# Reading a Mixed Polar and Greasy Surface: A Minibinder Against Ap4A Hydrolase

The target is an actinomycete diadenosine tetraphosphate (Ap4A) hydrolase, and the surface patch considered here poses a mixed chemical problem. Exposed leucine, phenylalanine and proline side chains invite a greasy partner, but acidic residues, asparagines and serines lie around them. A binder must cover the first group without leaving the second poorly matched. All structures and all effects on binding described here came from computer prediction; none was measured at the bench.

Target sequence: MTVTEREKRGVMRQSVEANRDQGRPRAQADCLFCNLDDSSLNDIMTYSENFVVRRDNFPSSRGHVEVVPRRHVESFFDLTAAEVAEAFELMQEARKKIDDAFGPAAYTIGVNDGTAAGRTIDHLHIHLIPRYEGDVEDPRGGIRQILPGVHHPDDWAPRS

Starting minibinder, 63 residues: MSEWEKRLDALLAEEGFTERNRAIFRGQAAYILENYGVEELRRMVELTKNPKLRRAMERFLAS

The two are predicted to dock like this:
Amino acid sequence: MTVTEREKRGVMRQSVEANRDQGRPRAQADCLFCNLDDSSLNDIMTYSENFVVRRDNFPSSRGHVEVVPRRHVESFFDLTAAEVAEAFELMQEARKKIDDAFGPAAYTIGVNDGTAAGRTIDHLHIHLIPRYEGDVEDPRGGIRQILPGVHHPDDWAPRS
Amino acid sequence: MSEWEKRLDALLAEEGFTERNRAIFRGQAAYILENYGVEELRRMVELTKNPKLRRAMERFLAS
Repeated sequence: MTVTEREKRGVMRQSVEANRDQGRPRAQADCLFCNLDDSSLNDIMTYSENFVVRRDNFPSSRGHVEVVPRRHVESFFDLTAAEVAEAFELMQEARKKIDDAFGPAAYTIGVNDGTAAGRTIDHLHIHLIPRYEGDVEDPRGGIRQILPGVHHPDDWAPRS
Repeated sequence: MSEWEKRLDALLAEEGFTERNRAIFRGQAAYILENYGVEELRRMVELTKNPKLRRAMERFLAS
């Protein structure tokens, strides 16, 4: 048993703060994604052993979902390699369902990994955002457009 | 809470959401309003598949 596993099983059932410090599951009452079984908060599209695909409550586009680990981790980089593979396979299943329902032209996929990147819920969620022709005036550069003045669409693709 | 937050909270409570869930939805709405504006929030509400949330938000935006 590793130190992390011992901390997860820890014997400190004395306080919530001590639980979190010992690597216990950090299910938090106010964490949207720790309460995936709460159907009033989470509309589940599909799931796997360690992940859930939920429909966004305030979608950026038709079919916008997030792939969310069942365990509370904050960073994409805290996933194991096996978890990354599982999440990708589940994302492929979600994409097929979204393709069948809405026929998007493309996808924007990403993680706001850290508050400086815009994360507002400290439980990892991988966005899968369907894109449709004309949903923005000029989509070139994609994710680069979240930072002002740092994209060069003319250098990457012709404007014809 | 601000006046609009109190109003949204009351509408969410009417749909049966718990205090915890209302706080989450108010926070999401506040973030969207502050960073993208009311028209973007309206567009997102039109796309939501959560019927209780949609009803509460539509009533909030109508007032």

In the starting model, binder helix 2 supplied Arg20 and Asn21 to the polar edge of the target, around Asn35, Asp38 and Ser40. The same helix placed Ile24, Phe25, Gln28 and Ile32 near target Leu32, Leu41 and Phe58. Helix 3 added Leu41, Met44 and Leu47 against target Phe58, Pro59 and Ser61, and helix 4 added Leu53 and Met57. Between those two helices, loop residues Thr48 and Asn50 hydrogen-bonded to the target backbone. This design was the first baseline, the design against which each mutant was compared. A mutant replaced it only when its predicted binding was better.

## 1. Tyrosine 31 to phenylalanine, leucine 53 to arginine

Predicted binding was sharply reduced, and the baseline stayed. In the baseline, Tyr31 on helix 2 packed against target Thr120, and Leu53 on helix 4 packed against target Asn57 and Phe58. The mutant could not be placed on the target with confidence, so its new contacts cannot be read. A likely contributor was the charge that arginine brought to a greasy contact with Phe58, though the two substitutions were not separated.

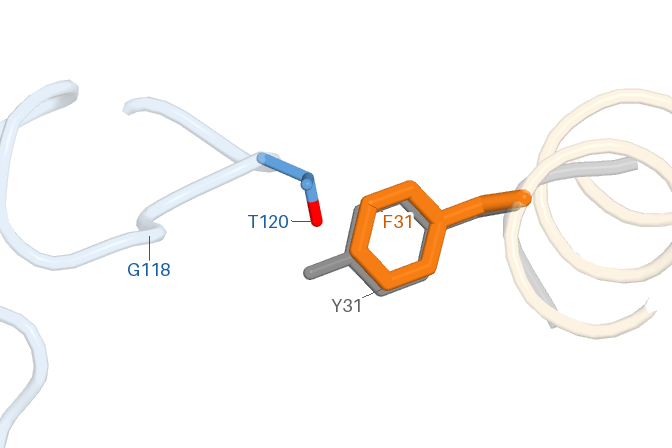
Tyrosine 31 to phenylalanine, laid onto the earlier design's pose near target Gly118 and Thr120, with the old side chain gray, the new one orange and the target's residues blue. Only one of the repeated predictions is pictured each time, with dashes for its possible hydrogen bonds; a bond that most other predictions lack is treated as absent in the text.

## 2. Valine 45 to tyrosine, leucine 47 to lysine, asparagine 50 to leucine

Computed binding went down by a large margin, leaving the baseline in place. On helix 3, Val45 had made only marginal contact with target Phe58, while Leu47 had packed on Pro59 and Ser61. In the loop, the Asn50 side chain had hydrogen-bonded to the backbone of target Ser40. No reliable bound arrangement emerged for the mutant. Leucine 50 cannot make a side-chain hydrogen bond, which may have hurt, but the three substitutions share the result.

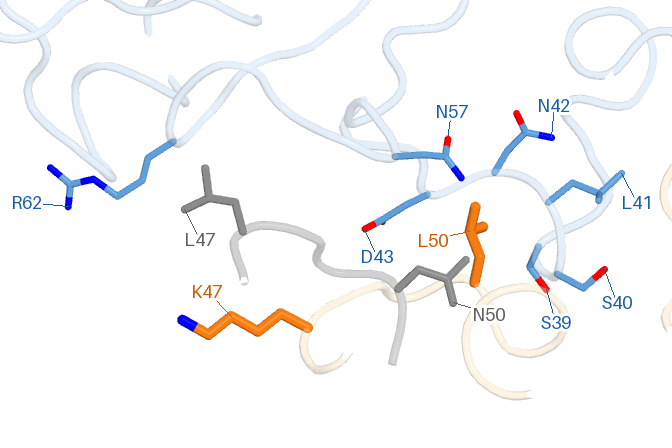
Asparagine 50 to leucine and leucine 47 to lysine, with target Ser39, Ser40, Leu41, Asn42, Asp43, Asn57 and Arg62.

## 3. Asparagine 21 to phenylalanine, phenylalanine 25 to histidine

Again the predicted binding was much reduced, and the baseline was kept. Both positions lie on helix 2. Asn21 had hydrogen-bonded to target Asp38 and Ser40 while touching Leu41; Phe25 had packed on target Leu41, Asn57 and Phe58. The model gave no trustworthy placement for the pair. One plausible reading is a polarity mismatch: a greasy ring replaced the polar group facing Asp38, and a more polar ring replaced the greasy one.

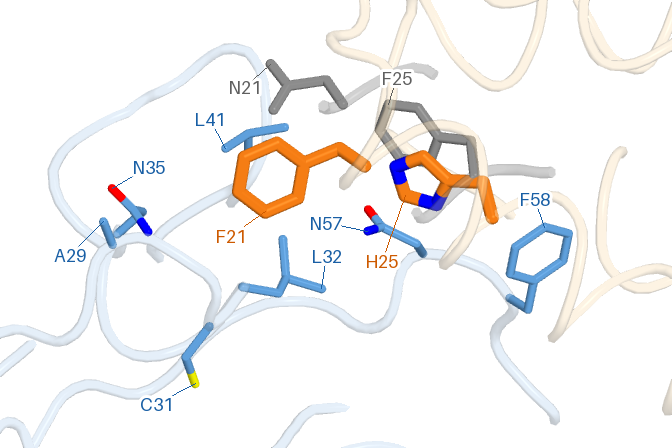
Asparagine 21 to phenylalanine and phenylalanine 25 to histidine, with target Ala29, Cys31, Leu32, Asn35, Leu41, Asn57 and Phe58.

## 4. Arginine 20 to phenylalanine, leucine 47 to asparagine

This mutant fared far worse in the predictions, so the baseline did not change. Arg20, on helix 2, had formed a salt bridge with target Asp38, hydrogen bonds to Asn35 and the Ala29 backbone, and packing contacts with Ala29 and Asp30. Leu47 had covered Pro59 and Ser61 from helix 3. The mutant's binding mode remained uncertain. Phenylalanine carries no charge to answer Asp38, a probable cost, though the loss of leucine 47 could equally have contributed.

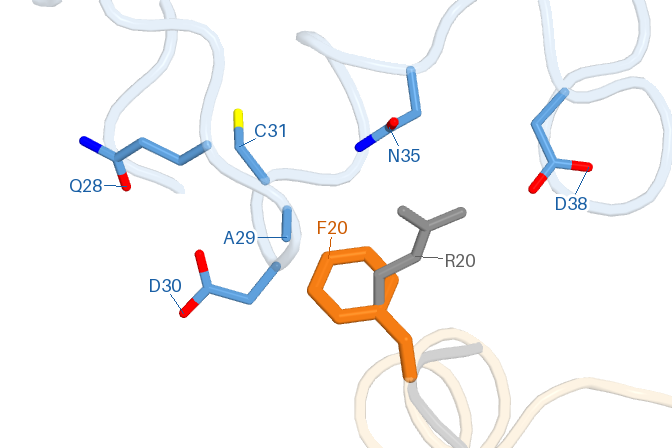
Arginine 20 to phenylalanine, laid onto the earlier design's pose, with target Gln28, Ala29, Asp30, Cys31, Asn35 and Asp38.

## 5. Threonine 48 to methionine, asparagine 50 to tyrosine

Predicted binding was plainly reduced, and the baseline carried on. Both residues sit in the loop between helices 3 and 4. Thr48 had hydrogen-bonded to the backbone of target Asn57; methionine instead packed on Asn57 and Phe58. Tyrosine 50 kept the hydrogen bond to the Ser40 backbone, added one to the Leu41 backbone, and packed on Ser40, Leu41 and Asn57. Contacts were gained overall, so they do not explain the decline.

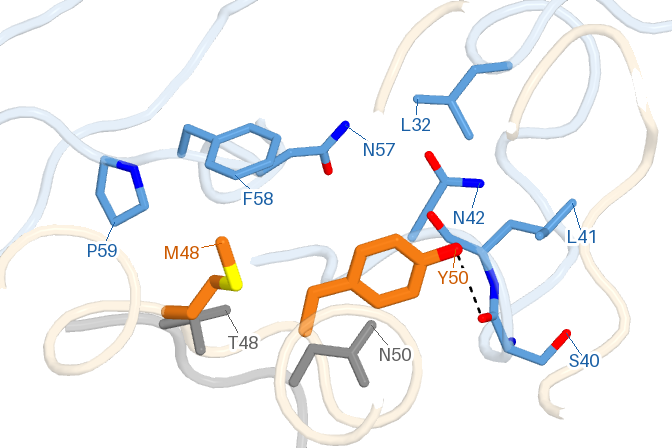
Asparagine 50 to tyrosine and threonine 48 to methionine, with target Leu32, Ser40, Leu41, Asn42, Asn57, Phe58 and Pro59.

## 6. Asparagine 21 to glutamate, phenylalanine 25 to methionine, lysine 49 to isoleucine

Computed binding went down clearly, and the baseline was retained. On helix 2, glutamate 21 still packed on target Leu41 but lost the hydrogen bonds to Asp38 and Ser40, while methionine 25 made only faint contact with Asn57 and Phe58. In the loop, isoleucine 49 packed on target Arg55 and Phe102, where lysine had been marginal. Gln28 gained a hydrogen bond to Asn57, but Phe17 and Asn50 lost their contacts with Ser40. Glutamate's negative charge near Asp38 was probably unfavorable, although the trio was tested only together.

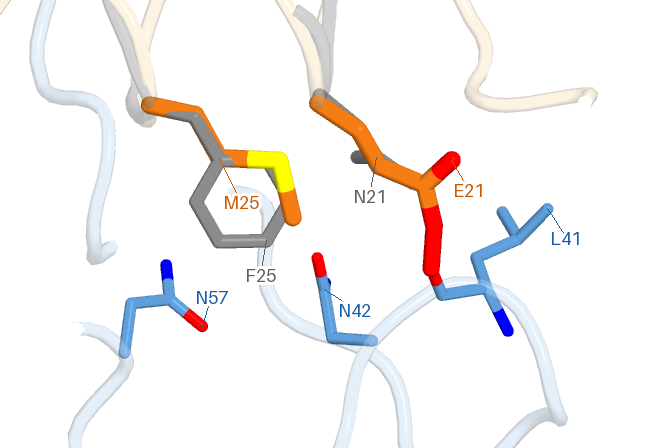
Asparagine 21 to glutamate and phenylalanine 25 to methionine, with the old binder laid onto the new pose and target Leu41, Asn42 and Asn57 shown.

## 7. Methionine 44 to glutamate, methionine 57 to histidine

A large drop in predicted binding followed, and the baseline stood. Met44 on helix 3 had packed on target Phe58 and Pro59, and Met57 on helix 4 had also packed on Phe58. The mutant's pose was too uncertain to interpret. Both substitutions made a greasy contact more polar, and glutamate added a charge; that is a reasonable explanation, but it does not divide the blame.

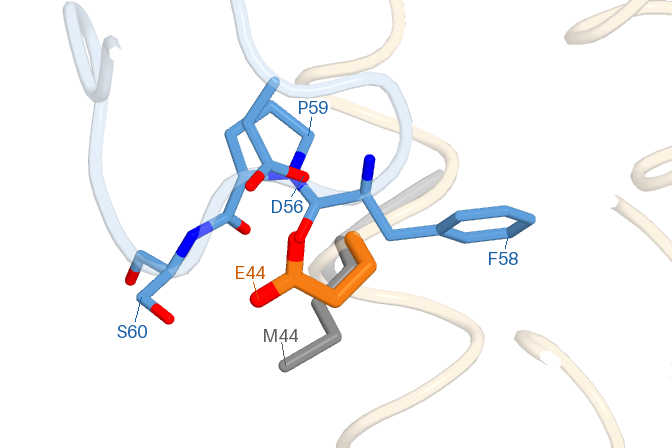
Methionine 44 to glutamate, laid onto the earlier design's pose, with target Asp56, Phe58, Pro59 and Ser60.

## 8. Glutamine 28 to methionine, leucine 47 to alanine

Predicted binding was heavily reduced, so the baseline remained. Gln28 on helix 2 had packed on target Phe58, and Leu47 on helix 3 had packed on Pro59 and Ser61. No dependable set of contacts was predicted for the mutant. Alanine is much smaller than leucine and probably covered less of the target, but the effect of methionine 28 cannot be told apart from it.

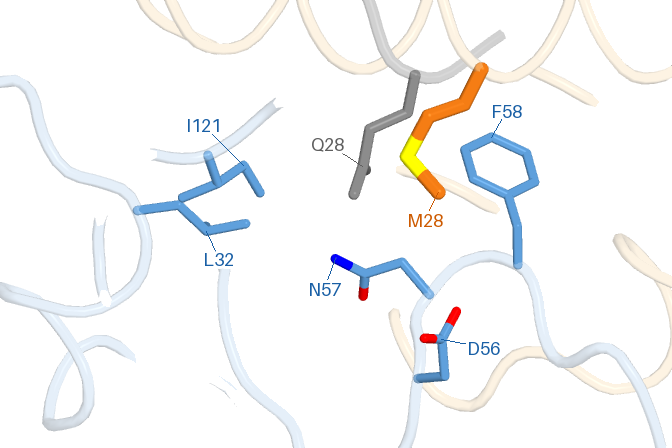
Glutamine 28 to methionine, with target Leu32, Asp56, Asn57, Phe58 and Ile121.

## 9. Tyrosine 31 to histidine

Predicted binding was improved, and this mutant became the new baseline. The substitution stood alone, so the gain belongs to it. Histidine 31 kept the packing on target Thr120 from helix 2. Elsewhere on that helix, Ile24 now packed on Asp30, and Gln28 hydrogen-bonded to Asn57. The smaller, more polar ring may suit threonine better than tyrosine did, though the direct contact hardly changed.

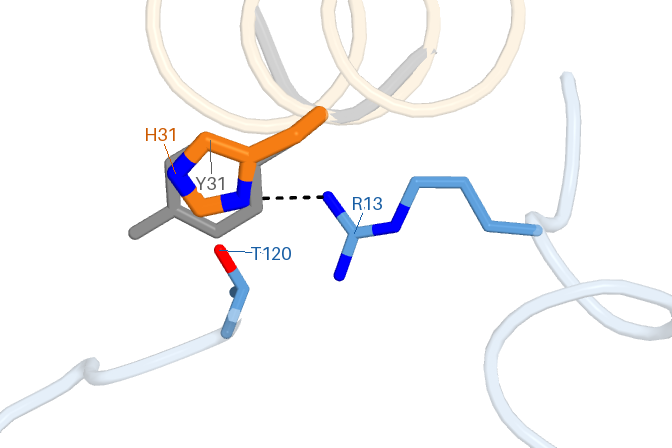
Tyrosine 31 to histidine, with the old binder laid onto the new pose and target Arg13 and Thr120 shown.

## 10. Alanine 30 to glycine, methionine 44 to glutamine

Predicted binding was essentially unchanged, and the histidine 31 baseline was kept. Position 30, on helix 2, had no steady target contact before or after. On helix 3, glutamine 44 packed on target Phe58 and Pro59 just as methionine had. Ile24 lost its contact with Asp30, and His31 lost its contact with Thr120, yet neither loss registered in the overall prediction. Glutamine is similar in size to methionine and uncharged, which may be why it was tolerated.

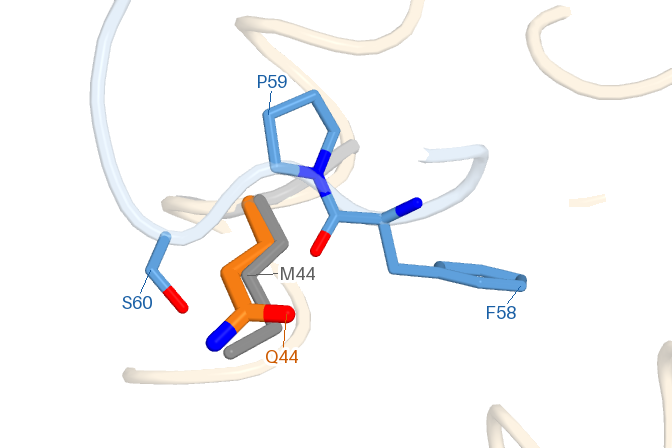
Methionine 44 to glutamine, with target Phe58, Pro59 and Ser60.

## 11. Glutamine 28 to arginine

Computed binding went down steeply, and the baseline held. This single substitution on helix 2 replaced a residue that packed on target Phe58 and hydrogen-bonded to Asn57. Arginine kept the packing but lost the hydrogen bond, and the whole binder shifted. Asn50 picked up a hydrogen bond to Asn57, while Arg20 lost its salt bridge with Asp38 and Val45 its contact with Phe58. The larger, charged side chain probably fitted poorly here and disturbed contacts beyond its own.

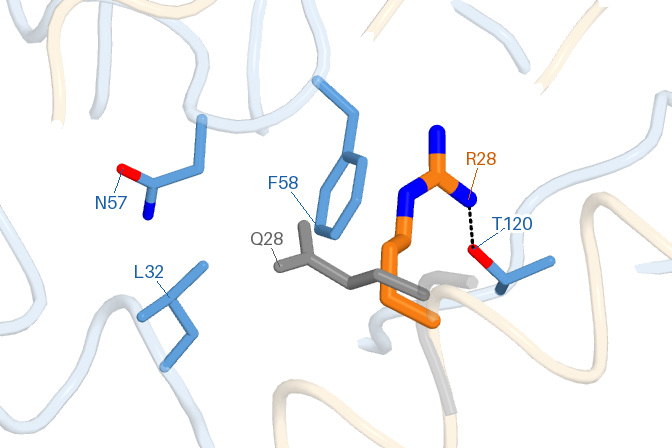
Glutamine 28 to arginine, with target Leu32, Asn57, Phe58 and Thr120.

## 12. Arginine 20 to lysine, asparagine 21 to glutamine, lysine 49 to valine

Predicted binding was improved, and the mutant became the baseline. On helix 2, lysine 20 kept the hydrogen bond to target Asn35 but lost the salt bridge with Asp38 and the packing on Ala29. Glutamine 21 kept a hydrogen bond to Asp38, lost the one to Ser40, and packed on Asp38 and Leu41. In the loop, Lys49 had sat close to target Arg55, a pairing of like charges; valine made only slight contact with Asp43. Relief of that repulsion is a plausible source of the gain, but the three substitutions were not isolated.

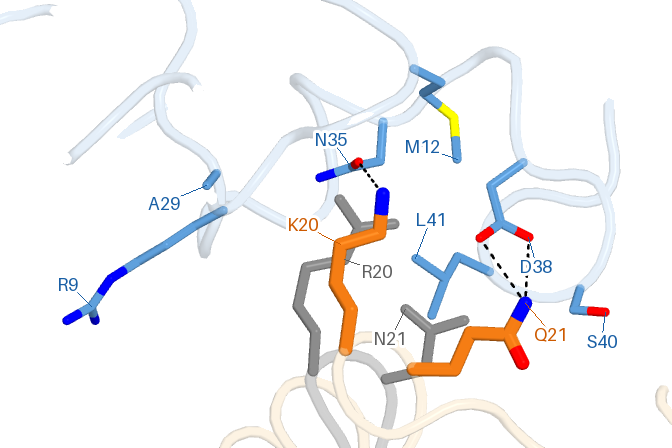
Asparagine 21 to glutamine and arginine 20 to lysine, with target Arg9, Met12, Ala29, Asn35, Asp38, Ser40 and Leu41.

## 13. Lysine 20 to glutamate, glutamine 21 to arginine, valine 49 to isoleucine

Predicted binding fell far below the baseline, which was kept. Glutamate 20 lost the hydrogen bond to target Asn35 and only grazed Ala29, Asp30 and Asn35. Arginine 21 gained a salt bridge with Asp38 and a hydrogen bond to Ser40, and isoleucine 49 packed on Arg55 from the loop. Met44 lost its contact with Pro59. The new contacts did not rescue the mutant; a negative charge at position 20, close to Asp30, may have outweighed them.

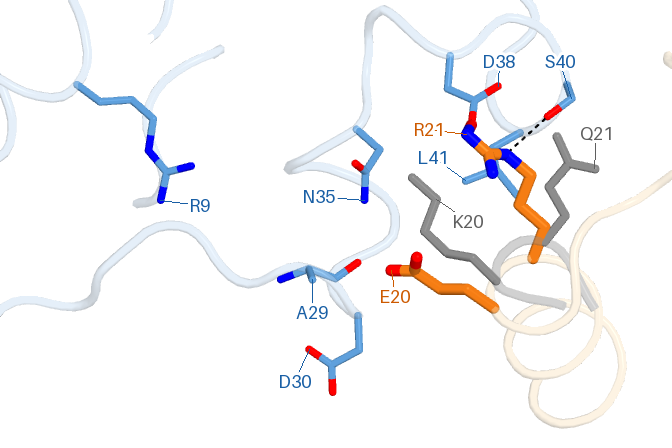
Glutamine 21 to arginine and lysine 20 to glutamate, with target Arg9, Ala29, Asp30, Asn35, Asp38, Ser40 and Leu41.

## 14. Methionine 44 to glutamine

On its own, this substitution left predicted binding unchanged, and the baseline stayed. Glutamine again packed on target Phe58 and Pro59 from helix 3, as methionine did. The likeness in size, without added charge, probably accounts for the neutral result. Tested alone, it shows the prediction's indifference more clearly than the earlier pairing with glycine 30.

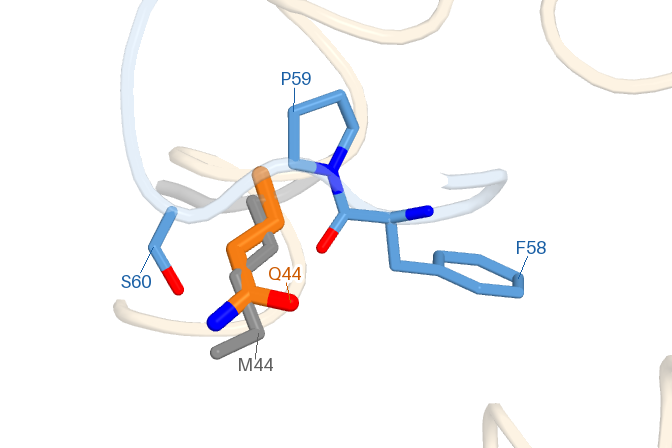
Methionine 44 to glutamine in the later baseline, with target Phe58, Pro59 and Ser60.

## 15. Glycine 27 to lysine

This substitution made no appreciable difference to computed binding, and the baseline was not replaced. Gly27, on helix 2, had no steady contact with the target. Lysine reached only the fringe of target Thr120. With so little contact before or after, a neutral prediction is unsurprising.

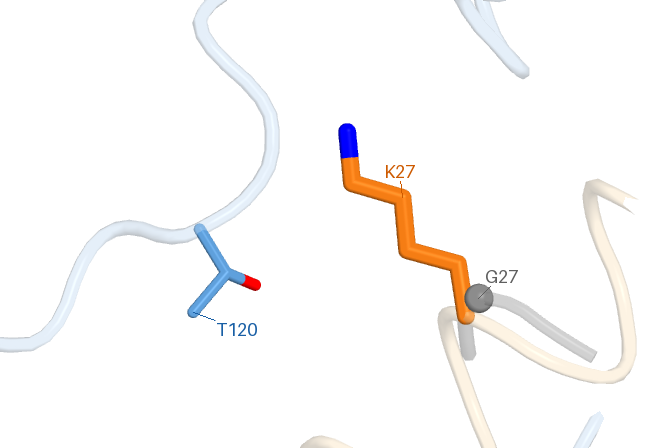
Glycine 27 to lysine, with target Thr120.

## 16. Leucine 11 to phenylalanine, threonine 48 to isoleucine

Computed binding went up, and this mutant became the baseline. Position 11, on helix 1, had no steady target contact with either residue. In the loop, isoleucine 48 gave up threonine's hydrogen bond to the Asn57 backbone and packed on target Phe58 instead. Phe25 gained packing on Asn57, while Met44 lost Pro59 and Val45 lost Phe58. The greasy contact at position 48 may have helped, but phenylalanine 11 could have acted within the binder, and the two were not separated.

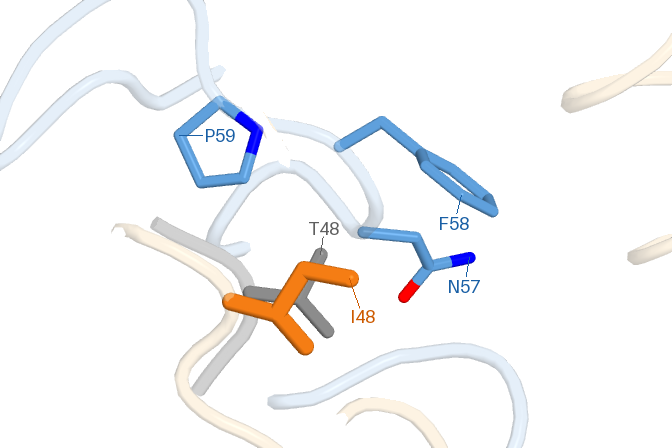
Threonine 48 to isoleucine, with target Asn57, Phe58 and Pro59.

## 17. Lysine 20 to methionine, arginine 43 to alanine, isoleucine 48 to leucine

Predicted binding was greatly reduced, and the baseline remained. Methionine 20 lost the hydrogen bond to target Asn35 and made only weak contacts with Ala29, Asn35, Asp38 and Leu41. On helix 3, alanine 43 could not replace the arginine side chain's hydrogen bond to the Ser60 backbone. Leucine 48 still packed on Phe58, but Leu53 lost its contact with Asn57. Loss of two polar side chains is the simplest explanation, with their shares unknown.

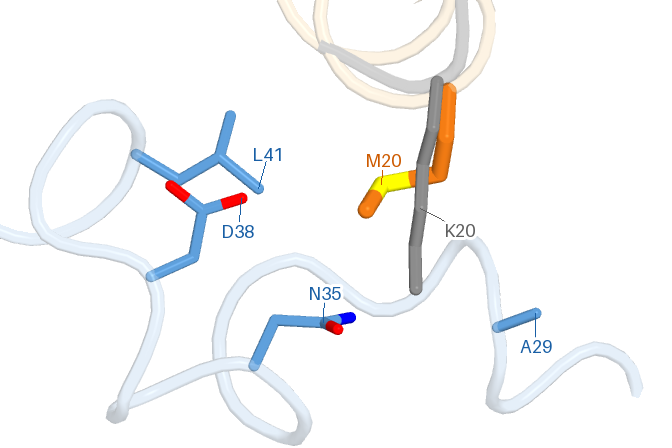
Lysine 20 to methionine, with target Ala29, Asn35, Asp38 and Leu41.

## 18. Leucine 47 to tyrosine, leucine 53 to glutamate

The predictions placed this mutant far below the baseline, which was retained. On helix 3, tyrosine 47 kept the contacts with target Pro59 and Ser61 and added Ser60 and Arg62. On helix 4, glutamate 53 still packed on Asn57 and Phe58, while Gln21 lost its packing on Asp38. The contact pattern alone does not account for so large a drop. Placing a charged group against Phe58 was probably costly, but tyrosine 47 may also have contributed.

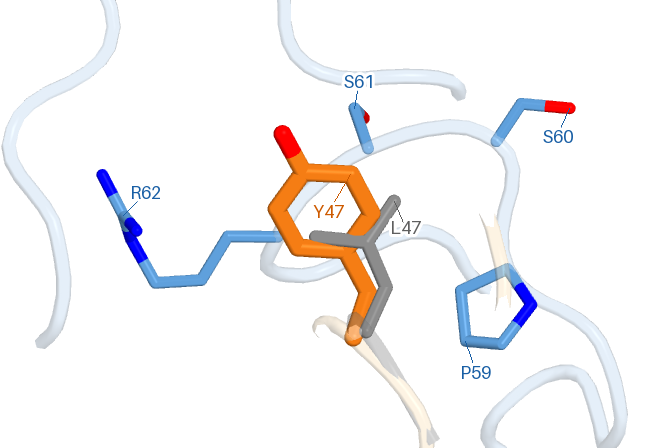
Leucine 47 to tyrosine, with the old binder laid onto the new pose and target Pro59, Ser60, Ser61 and Arg62 shown.

## 19. Alanine 29 to leucine, methionine 44 to phenylalanine

Predicted binding was reduced, and the baseline was not displaced. On helix 2, leucine 29 packed on target Phe58, which alanine had only brushed, and Phe25 also gained contact there. On helix 3, phenylalanine 44 kept slight contacts with Pro59 and Ser60 but lost Phe58. Binder Leu41 lost its packing on Phe58, and Arg43 its hydrogen bond to the Ser60 backbone. The added bulk may have displaced these neighbors, though which substitution was responsible is unclear.

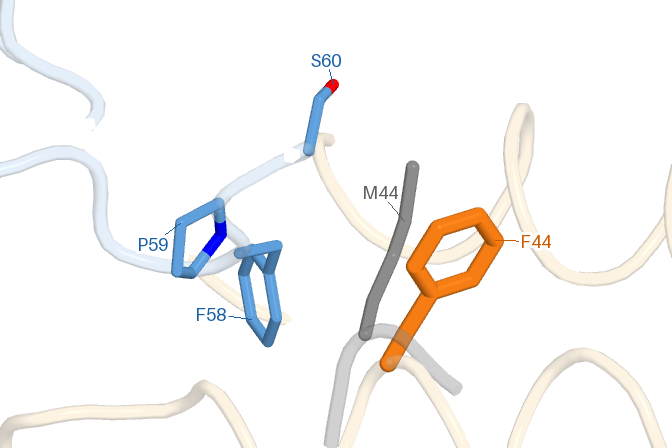
Methionine 44 to phenylalanine, with target Phe58, Pro59 and Ser60.

## The final design

The best design overall was the mutant carrying phenylalanine 11, lysine 20, glutamine 21, histidine 31, isoleucine 48 and valine 49. Its predicted binding was much improved over the starting design, and its interface was modelled with confidence.

Final sequence: MSEWEKRLDAFLAEEGFTEKQRAIFRGQAAHILENYGVEELRRMVELIVNPKLRRAMERFLAS

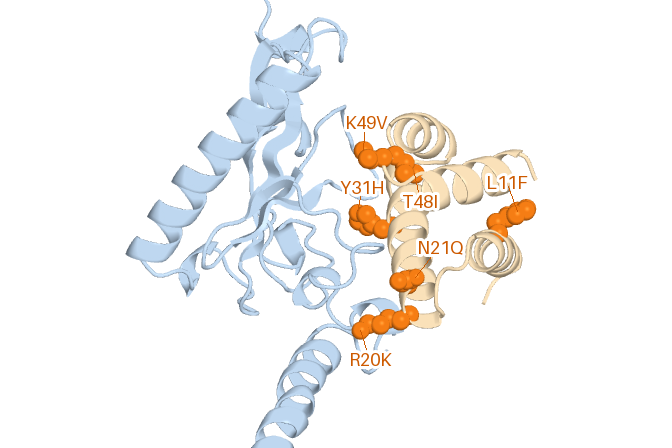
The whole final complex, with the target pale blue, the binder pale orange and the side chains that differ from the start as orange spheres.

## What this target wants from a binder

The predictions favored a greasy center with a polar rim. At the center, target Leu41, Phe58 and Pro59 met binder Phe25, Ile32, Leu41, Leu47, Leu53 and Met57. Every substitution tried at positions 25, 47, 53 and 57 accompanied a loss, so keeping those side chains is the safer choice, although none was tested alone. Charge at position 53 failed in both forms, arginine and glutamate, each time with a partner substitution.

On the rim, position 20 was best served by a positively charged side chain facing Asn35 and the nearby acids; phenylalanine, glutamate and methionine all appeared in mutants with much reduced predicted binding. Position 21 favored an uncharged polar residue near Asp38, with glutamine in the final design. Glutamine 28 deserves to be kept: arginine there was clearly unfavorable on its own. Histidine 31 has the firmest support of any gain, because it too was tested alone.

In the loop, asparagine 50 is worth retaining for its hydrogen bond to the Ser40 backbone. Isoleucine 48 and valine 49 belonged to improved mutants, but their individual effects are unresolved, and greasy contact at 48 did not guarantee success, as methionine and leucine showed in other combinations. Position 44 accepted methionine or glutamine equally, while glutamate and phenylalanine appeared only in weaker mutants.

The main things to avoid are charge against Phe58, negative charge near Asp30 and Asp38, and a positive charge beside Arg55. More contacts did not reliably mean better predicted binding, so a new contact is best judged by what it displaces.